# Designing a nanobody against an Inquilinus head decoration protein

The target is the head decoration protein from Inquilinus: MAHAQYSITPITGVDVLQAPSTVLGDFRGVKPATKVTGSNGVSYILALASANIAADTAIIVTAGTGSAAAGAGNYKTKVGEAVTTGQYFWAIGAAT

The starting nanobody, numbered sequentially along its chain: EVQLVESGGGVVQPGGSLRLSCVASRIISDDDYLAWYRQTPGNQRDWLATILEEDFIIYADSVKGRFTVSRDNAKNTVYLQMNSLRPEDTALYYCRDESRGYWGQGTLVTVSS

Folding the sequences together gives this model.
Amino acid sequence: MAHAQYSITPITGVDVLQAPSTVLGDFRGVKPATKVTGSNGVSYILALASANIAADTAIIVTAGTGSAAAGAGNYKTKVGEAVTTGQYFWAIGAAT
Amino acid sequence: EVQLVESGGGVVQPGGSLRLSCVASRIISDDDYLAWYRQTPGNQRDWLATILEEDFIIYADSVKGRFTVSRDNAKNTVYLQMNSLRPEDTALYYCRDESRGYWGQGTLVTVSS
Repeated sequence: MAHAQYSITPITGVDVLQAPSTVLGDFRGVKPATKVTGSNGVSYILALASANIAADTAIIVTAGTGSAAAGAGNYKTKVGEAVTTGQYFWAIGAAT
Repeated sequence: EVQLVESGGGVVQPGGSLRLSCVASRIISDDDYLAWYRQTPGNQRDWLATILEEDFIIYADSVKGRFTVSRDNAKNTVYLQMNSLRPEDTALYYCRDESRGYWGQGTLVTVSS
């Protein structure tokens, strides 16, 4: 079986599948509040959790800083991926 | 590789204020994200705040309103201003390089009568 690590935007070197981490360097030069579009057309934003957030939960991401908490926003945590306060993570666009 | 040295910890009465400093061993640029954490015995280190470029700051929801972070790049220093201190703020306070995951050695804050 091939290595399970995936890259959604290989041209840019950004890996939107990167697991949540307290180390910003794990996100390879991407800063909070940065938006990317994956090859599948899905939008992502790098966020920093200001509180614990359950998996598959809508979030409000603060423009300019990338601070995120649960709420009726345009992004969500990924299915199966809860985050804890102080973690950076890729949030997925909550289309419709 | 950066070394971080916290200072300014001490004993303070409830309701008091204290300002901690974190001095870096080399020049801090706008791309260097620094954060404050604290730790009580037997617990994991708790994230408090991270300072971003252009002095944007993200705080944990639990400390908003009482703690403020600032930076003086000319002195390679990040500050944590703590106001309205409570006994539960007693902890070892750490500065961290968020880019590489490096910790300072910590400075002890004790809030007691």

All structures and effects here are computed by comparing modelled complexes, and none is measured.

## Around the target's Leu24 and Tyr88

The binder's Glu98, in CDR3, makes a backbone-to-backbone hydrogen bond with the target's Leu24 and another hydrogen bond to its Tyr88. What does Glu98→Ile do to predicted binding? It impairs it, and the model no longer places the binder with confidence. Isoleucine's side chain cannot hydrogen bond, so losing the link to Tyr88 is a likely cause.

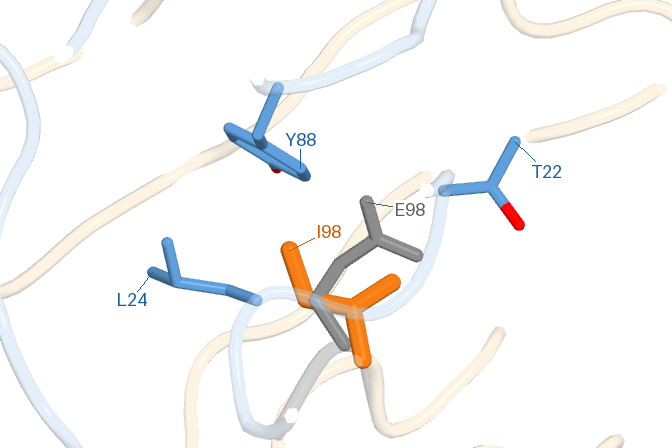
Glu98→Ile near the target's Thr22, Leu24 and Tyr88, with the old side chain gray, the new one orange and target residues blue. These views use one predicted model apiece and draw its polar contacts as dashes; a bond that most other predictions lack is treated as absent in the text.

In CDR2, the binder's Thr50 only grazes the target's Leu48 and Tyr88. Is Thr50→Phe predicted to bind worse than the parent, the best design so far? Yes, far worse, with no dependable binding pose. There may be too little room here for an aromatic ring.

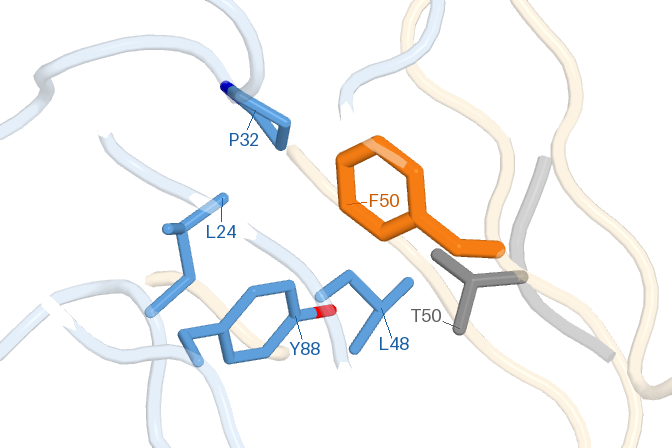
Thr50→Phe with the target's Leu24, Pro32, Leu48 and Tyr88.

True or false: Glu98→Gln, at the binder residue bonded to the target's Leu24 and Tyr88, weakens predicted binding. False, it strengthens it. Glutamine keeps both hydrogen bonds and also packs against Tyr88. A neutral amide probably pays less than a charged carboxylate for shedding water beside that ring. This variant becomes the parent.

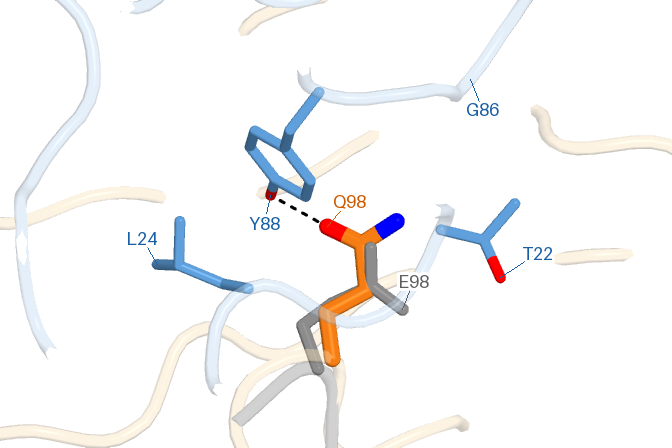
Glu98→Gln with the target's Thr22, Leu24, Gly86 and Tyr88.

The binder's Tyr33, in CDR1, rests against the target's Leu24 and Pro32. Is Tyr33→Arg predicted to bind more strongly? No, it appears weaker. Arginine reaches Leu24 but loses Pro32, suggesting that a flexible, charged chain covers this nonpolar patch less well than a ring.

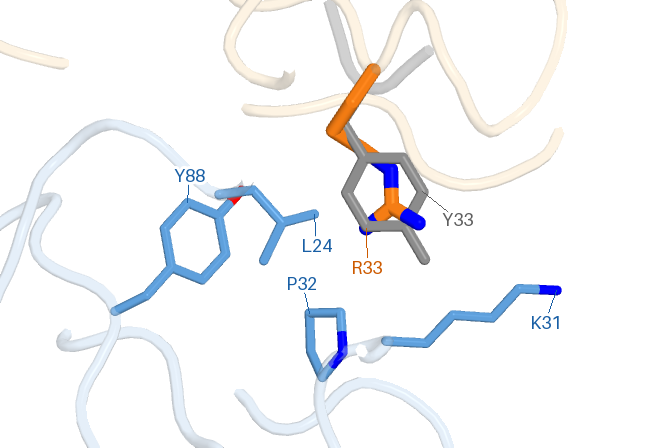
Tyr33→Arg with the target's Leu24, Lys31, Pro32 and Tyr88.

The parent's Gln98 bonds to the target's Leu24 and Tyr88 and packs against the latter. Would Gln98→Val raise predicted affinity, reduce it or leave it alone? It reduces it, and the pose becomes uncertain. Like isoleucine, valine branches close to the backbone and offers Tyr88 no polar partner, and either feature could be responsible.

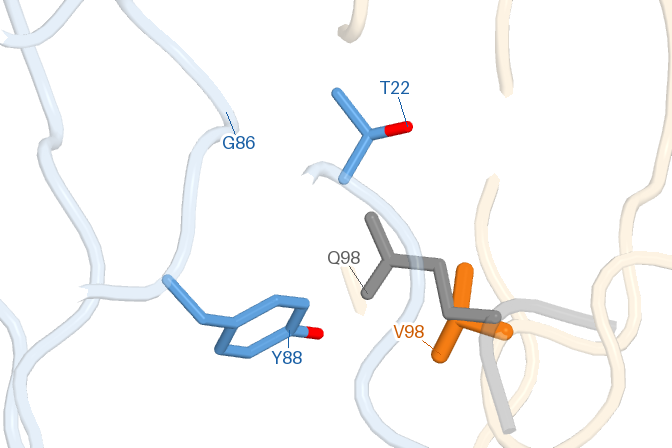
Gln98→Val with the target's Thr22, Gly86 and Tyr88.

How does Tyr33→Leu, replacing the binder's ring on the target's Leu24 and Pro32, affect modelled binding? It weakens it. Leucine, like arginine, holds on to Leu24 and gives up Pro32. Being hydrophobic is apparently not enough without the breadth to span both.

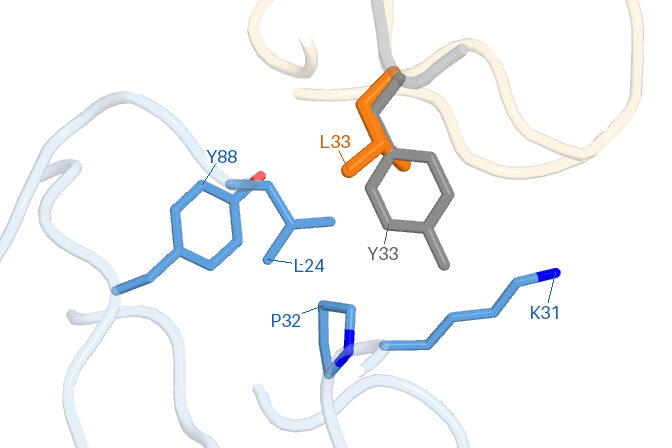
Tyr33→Leu with the target's Leu24, Lys31, Pro32 and Tyr88.

## CDR2 and the target's Lys31, Leu48 and Thr65

In the parent, Glu53 of CDR2 forms a salt bridge with the target's Lys31. Is Glu53→Asp expected to bind worse? No, it is far better. The shorter Asp53 has no steady contact with the target. Meanwhile the binder's Phe56 gains packing on the target's Pro32, and the binder's Leu52 leaves the target's Thr65. The loop may settle more favorably, though the contacts alone do not explain so large a gain. Asp53 is carried forward alongside Gln98.

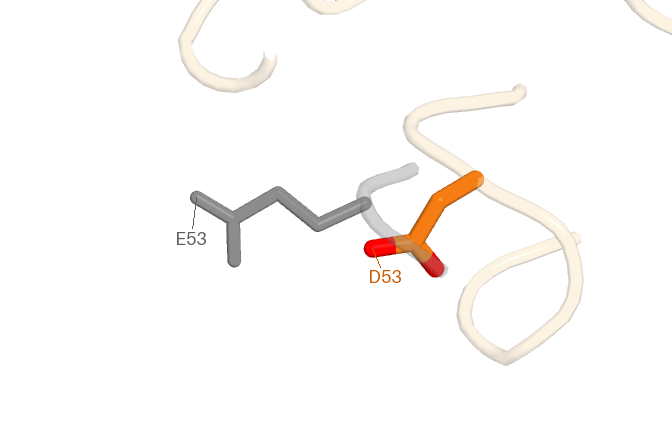
Glu53→Asp, with the old binder laid onto the new pose and no target residue close enough to draw.

True or false: Thr50→Ala, trimming a binder residue that just brushes the target's Leu48 and Tyr88, lowers predicted affinity. True, and by a lot, leaving no reliable pose. Such light contacts do not account for this. Since both a larger and a smaller side chain fare badly, threonine may fit a tight space or support the shape of CDR2.

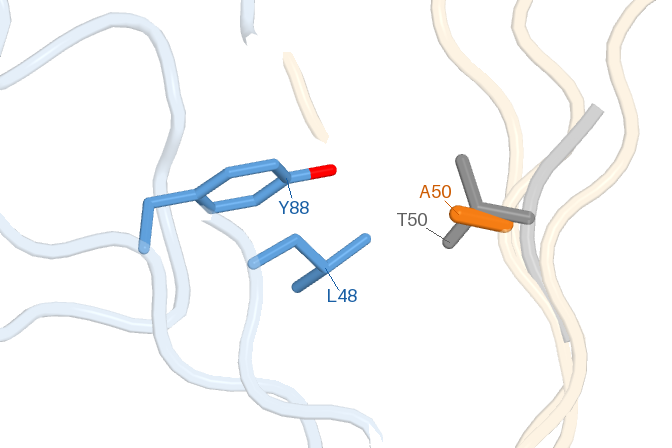
Thr50→Ala with the target's Leu48 and Tyr88.

The binder's Phe56 now lies against the target's Pro32 and Thr65. Does Phe56→Arg tighten predicted binding? No, it appears to loosen it. Arginine packs on the target's Gly64 and Thr65 and hydrogen bonds to the Gly64 backbone, while the binder's Asp53 picks up a salt bridge with the target's Lys31. But the contact with Pro32 is gone, and the new polar links seem not to make up for it.

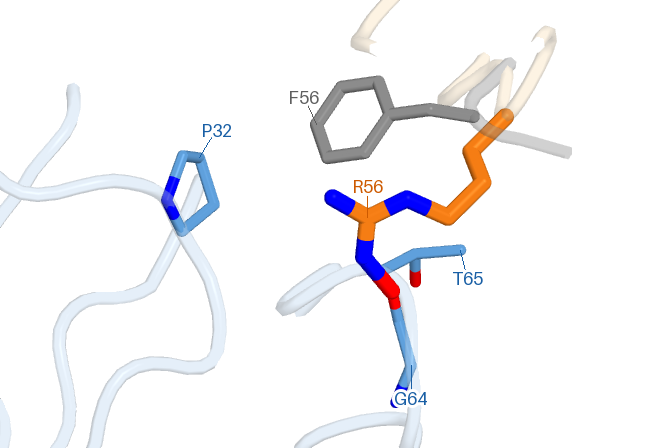
Phe56→Arg with the target's Pro32, Gly64 and Thr65.

## Back to the Leu24 patch

Is Gln98→Phe, which replaces the binder's hydrogen-bonding partner for the target's Leu24 and Tyr88, predicted to be helpful, harmful or neutral? Very harmful, and the model cannot settle on a pose. A ring might in principle stack on Tyr88, but this one is bulky and, like isoleucine and valine, lacks the polar tip the site seems to need.

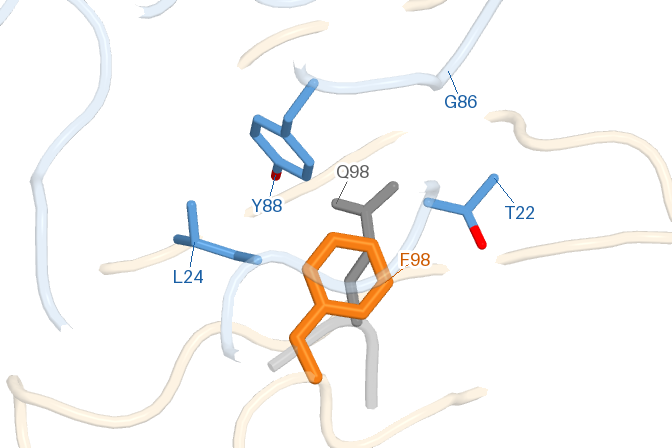
Gln98→Phe with the target's Thr22, Leu24, Gly86 and Tyr88.

What happens to computed binding with Tyr33→Ser, where the binder covers the target's Leu24 and Pro32? It drops sharply, and confidence in the pose goes with it. Serine keeps a hydroxyl but is probably too short to supply the packing that even leucine and arginine partly preserve.

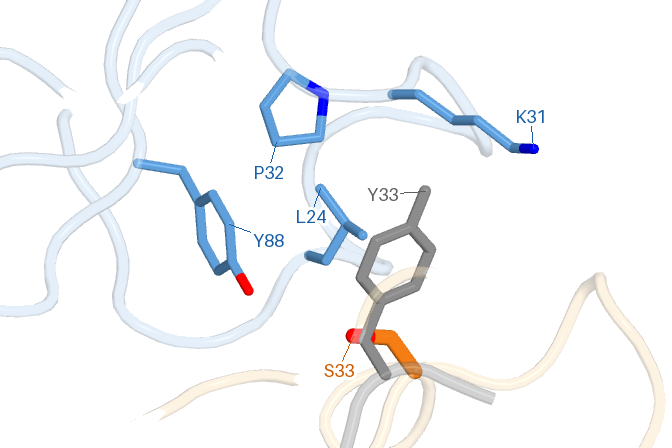
Tyr33→Ser with the target's Leu24, Lys31, Pro32 and Tyr88.

## Along the target's strands and neighboring loops

The binder's Ile58, in CDR2, nestles against the target's Leu48, Thr65 and Ser67. Is Ile58→Leu worse than the parent in the prediction? Yes, it is worse. Leucine touches the same residues, but the binder's framework Trp47 loses its packing on the target's Ser50. Moving the side chain's branch point may nudge the neighboring surfaces out of fit.

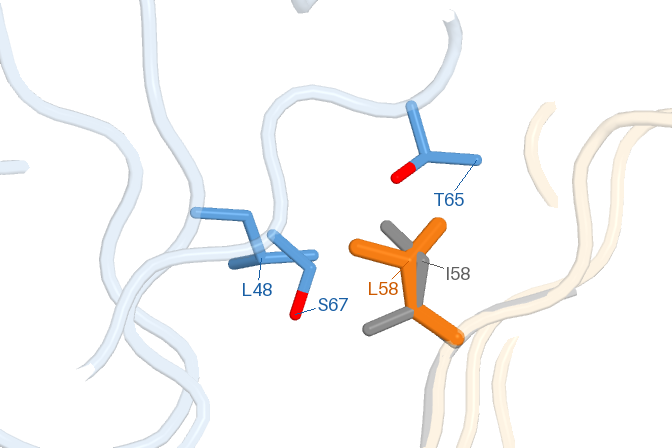
Ile58→Leu with the target's Leu48, Thr65 and Ser67.

The binder's Arg100, in CDR3, makes only glancing contact with the target's Val23. True or false: Arg100→Met makes a weaker predicted binder. True, it is weaker. Methionine touches Val23 just as lightly, so the contacts offer no explanation. The charge may matter to the loop itself.

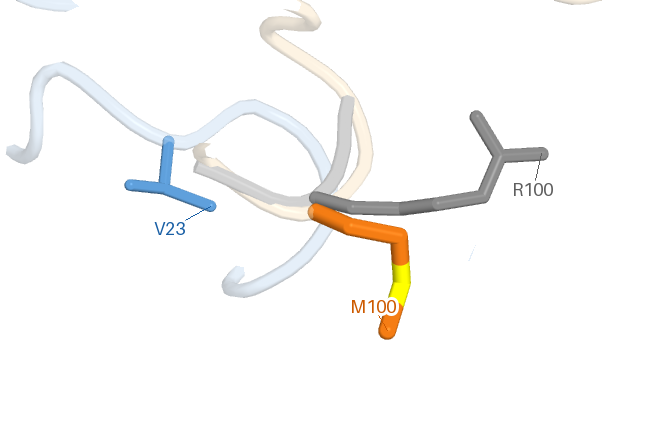
Arg100→Met with the target's Val23.

At the end of CDR2, the binder's Tyr59 skims the target's Ser50. Is Tyr59→Phe predicted to bind more strongly? No, it appears comparable. Phenylalanine keeps the same faint contact, suggesting the hydroxyl contributes little. The parent retains tyrosine.

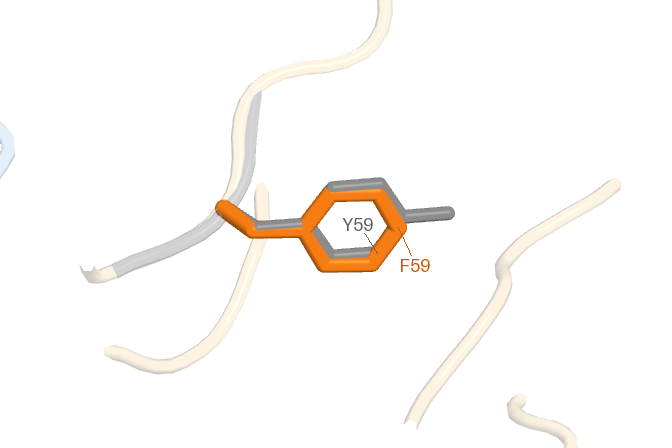
Tyr59→Phe, with no target residue close enough to draw.

## The target's Thr22 to Pro32 stretch, and Ser50

Does Tyr33→Glu, at the binder's contact with the target's Leu24 and Pro32, enhance predicted affinity, reduce it or make no difference? It reduces it greatly, and no trustworthy pose emerges. Although the target's Lys31 is nearby, a carboxylate probably suits this nonpolar surface poorly. Every replacement tried here gives up the aromatic ring, and every one falls short.

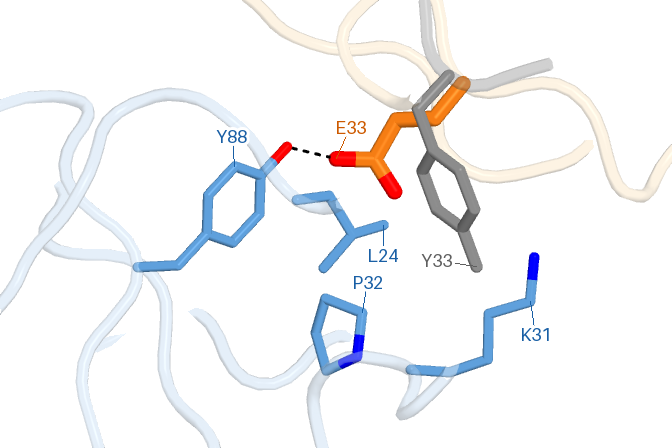
Tyr33→Glu with the target's Leu24, Lys31, Pro32 and Tyr88.

The binder's Ser99, in CDR3, shares a backbone-to-backbone hydrogen bond with the target's Gly25. What does Ser99→Tyr mean for predicted binding? It improves it. Tyrosine preserves that bond and adds packing on the target's Leu24 and Gly25. Glycine has no side chain, which likely leaves room for a ring to lie close. Tyr99 joins Asp53 and Gln98 in the parent.

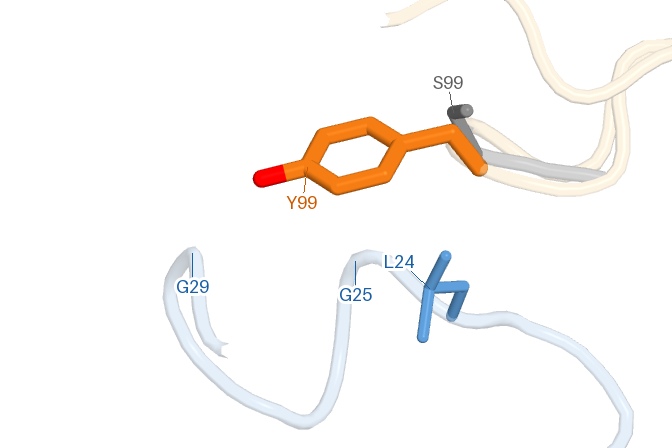
Ser99→Tyr with the target's Leu24, Gly25 and Gly29.

In this new parent, Tyr59 still sits at the fringe of the target's Ser50. Is Tyr59→Phe expected to bind worse in this setting? No, the two are comparable. The light contact is unchanged and the hydroxyl again looks dispensable, but with nothing gained, tyrosine stays.

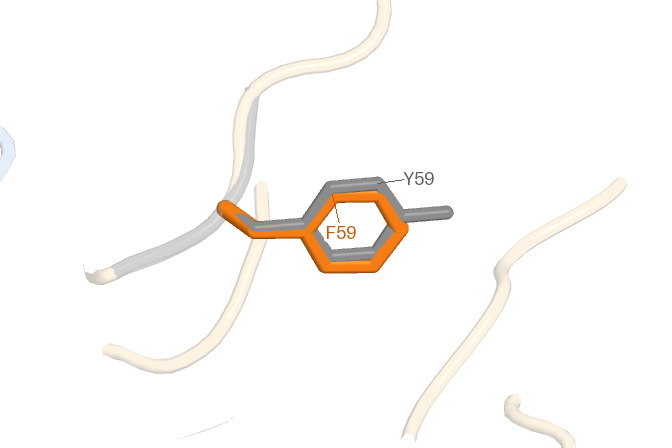
Tyr59→Phe in the Tyr99 parent, with no target residue near enough to draw.

The binder's Arg96, in CDR3, hydrogen bonds to the target's Thr22, including its backbone. True or false: Arg96→Gln weakens modelled binding. True, and severely. Glutamine loses those bonds and merely brushes the target's Thr22 and Val23. The binder's Asp61 also stops packing on the target's Ala51, and its Tyr99 on the target's Leu24. Arginine's reach and multiple hydrogen-bond donors probably help anchor the whole pose.

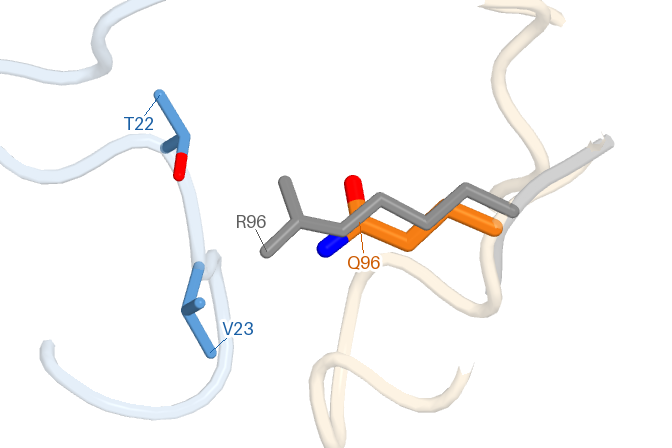
Arg96→Gln with the target's Thr22 and Val23.

## What this target wants from a binder

The best design overall carries Glu53→Asp + Glu98→Gln + Ser99→Tyr. It is predicted to bind far better than the starting nanobody, with a confidently modelled interface.

Its sequence is: EVQLVESGGGVVQPGGSLRLSCVASRIISDDDYLAWYRQTPGNQRDWLATILDEDFIIYADSVKGRFTVSRDNAKNTVYLQMNSLRPEDTALYYCRDQYRGYWGQGTLVTVSS

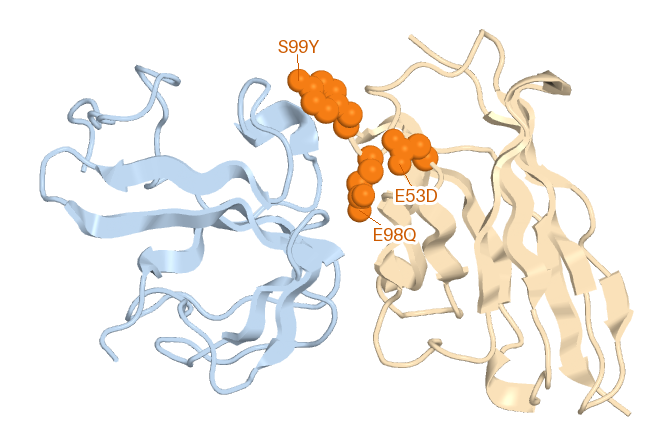
The whole final complex, with the target pale blue, the binder pale orange and the side chains that differ from the start as orange spheres.

The predictions favor aromatic rings over the target's Leu24, Gly25 and Pro32, supplied by the binder's Tyr33, Phe56 and Tyr99. They also favor long polar side chains in CDR3: Arg96 to bond with the target's Thr22, and neutral Gln98 to bond and pack with its Tyr88. The backbones of binder residues 98 and 99 pair with the target's Leu24 and Gly25.

In CDR2, the model prefers Ile58 against the target's Leu48, Thr65 and Ser67, threonine at binder position 50, and the shorter acid at 53. The binder's framework contributes too, with Trp47 on the target's Leu48, Thr85 and Gly86, and Asp61 bonded to its Ser50, though neither was mutated. Binder position 59 tolerates tyrosine or phenylalanine.

The predictions argue against hydrophobic side chains at binder position 98, removing the rings at 33 or 56, and shortening Arg96. They also counsel against assuming that a lightly touching residue, such as the binder's Thr50 or Arg100, is free to change, or that a salt bridge to the target's Lys31 is worth pursuing for its own sake.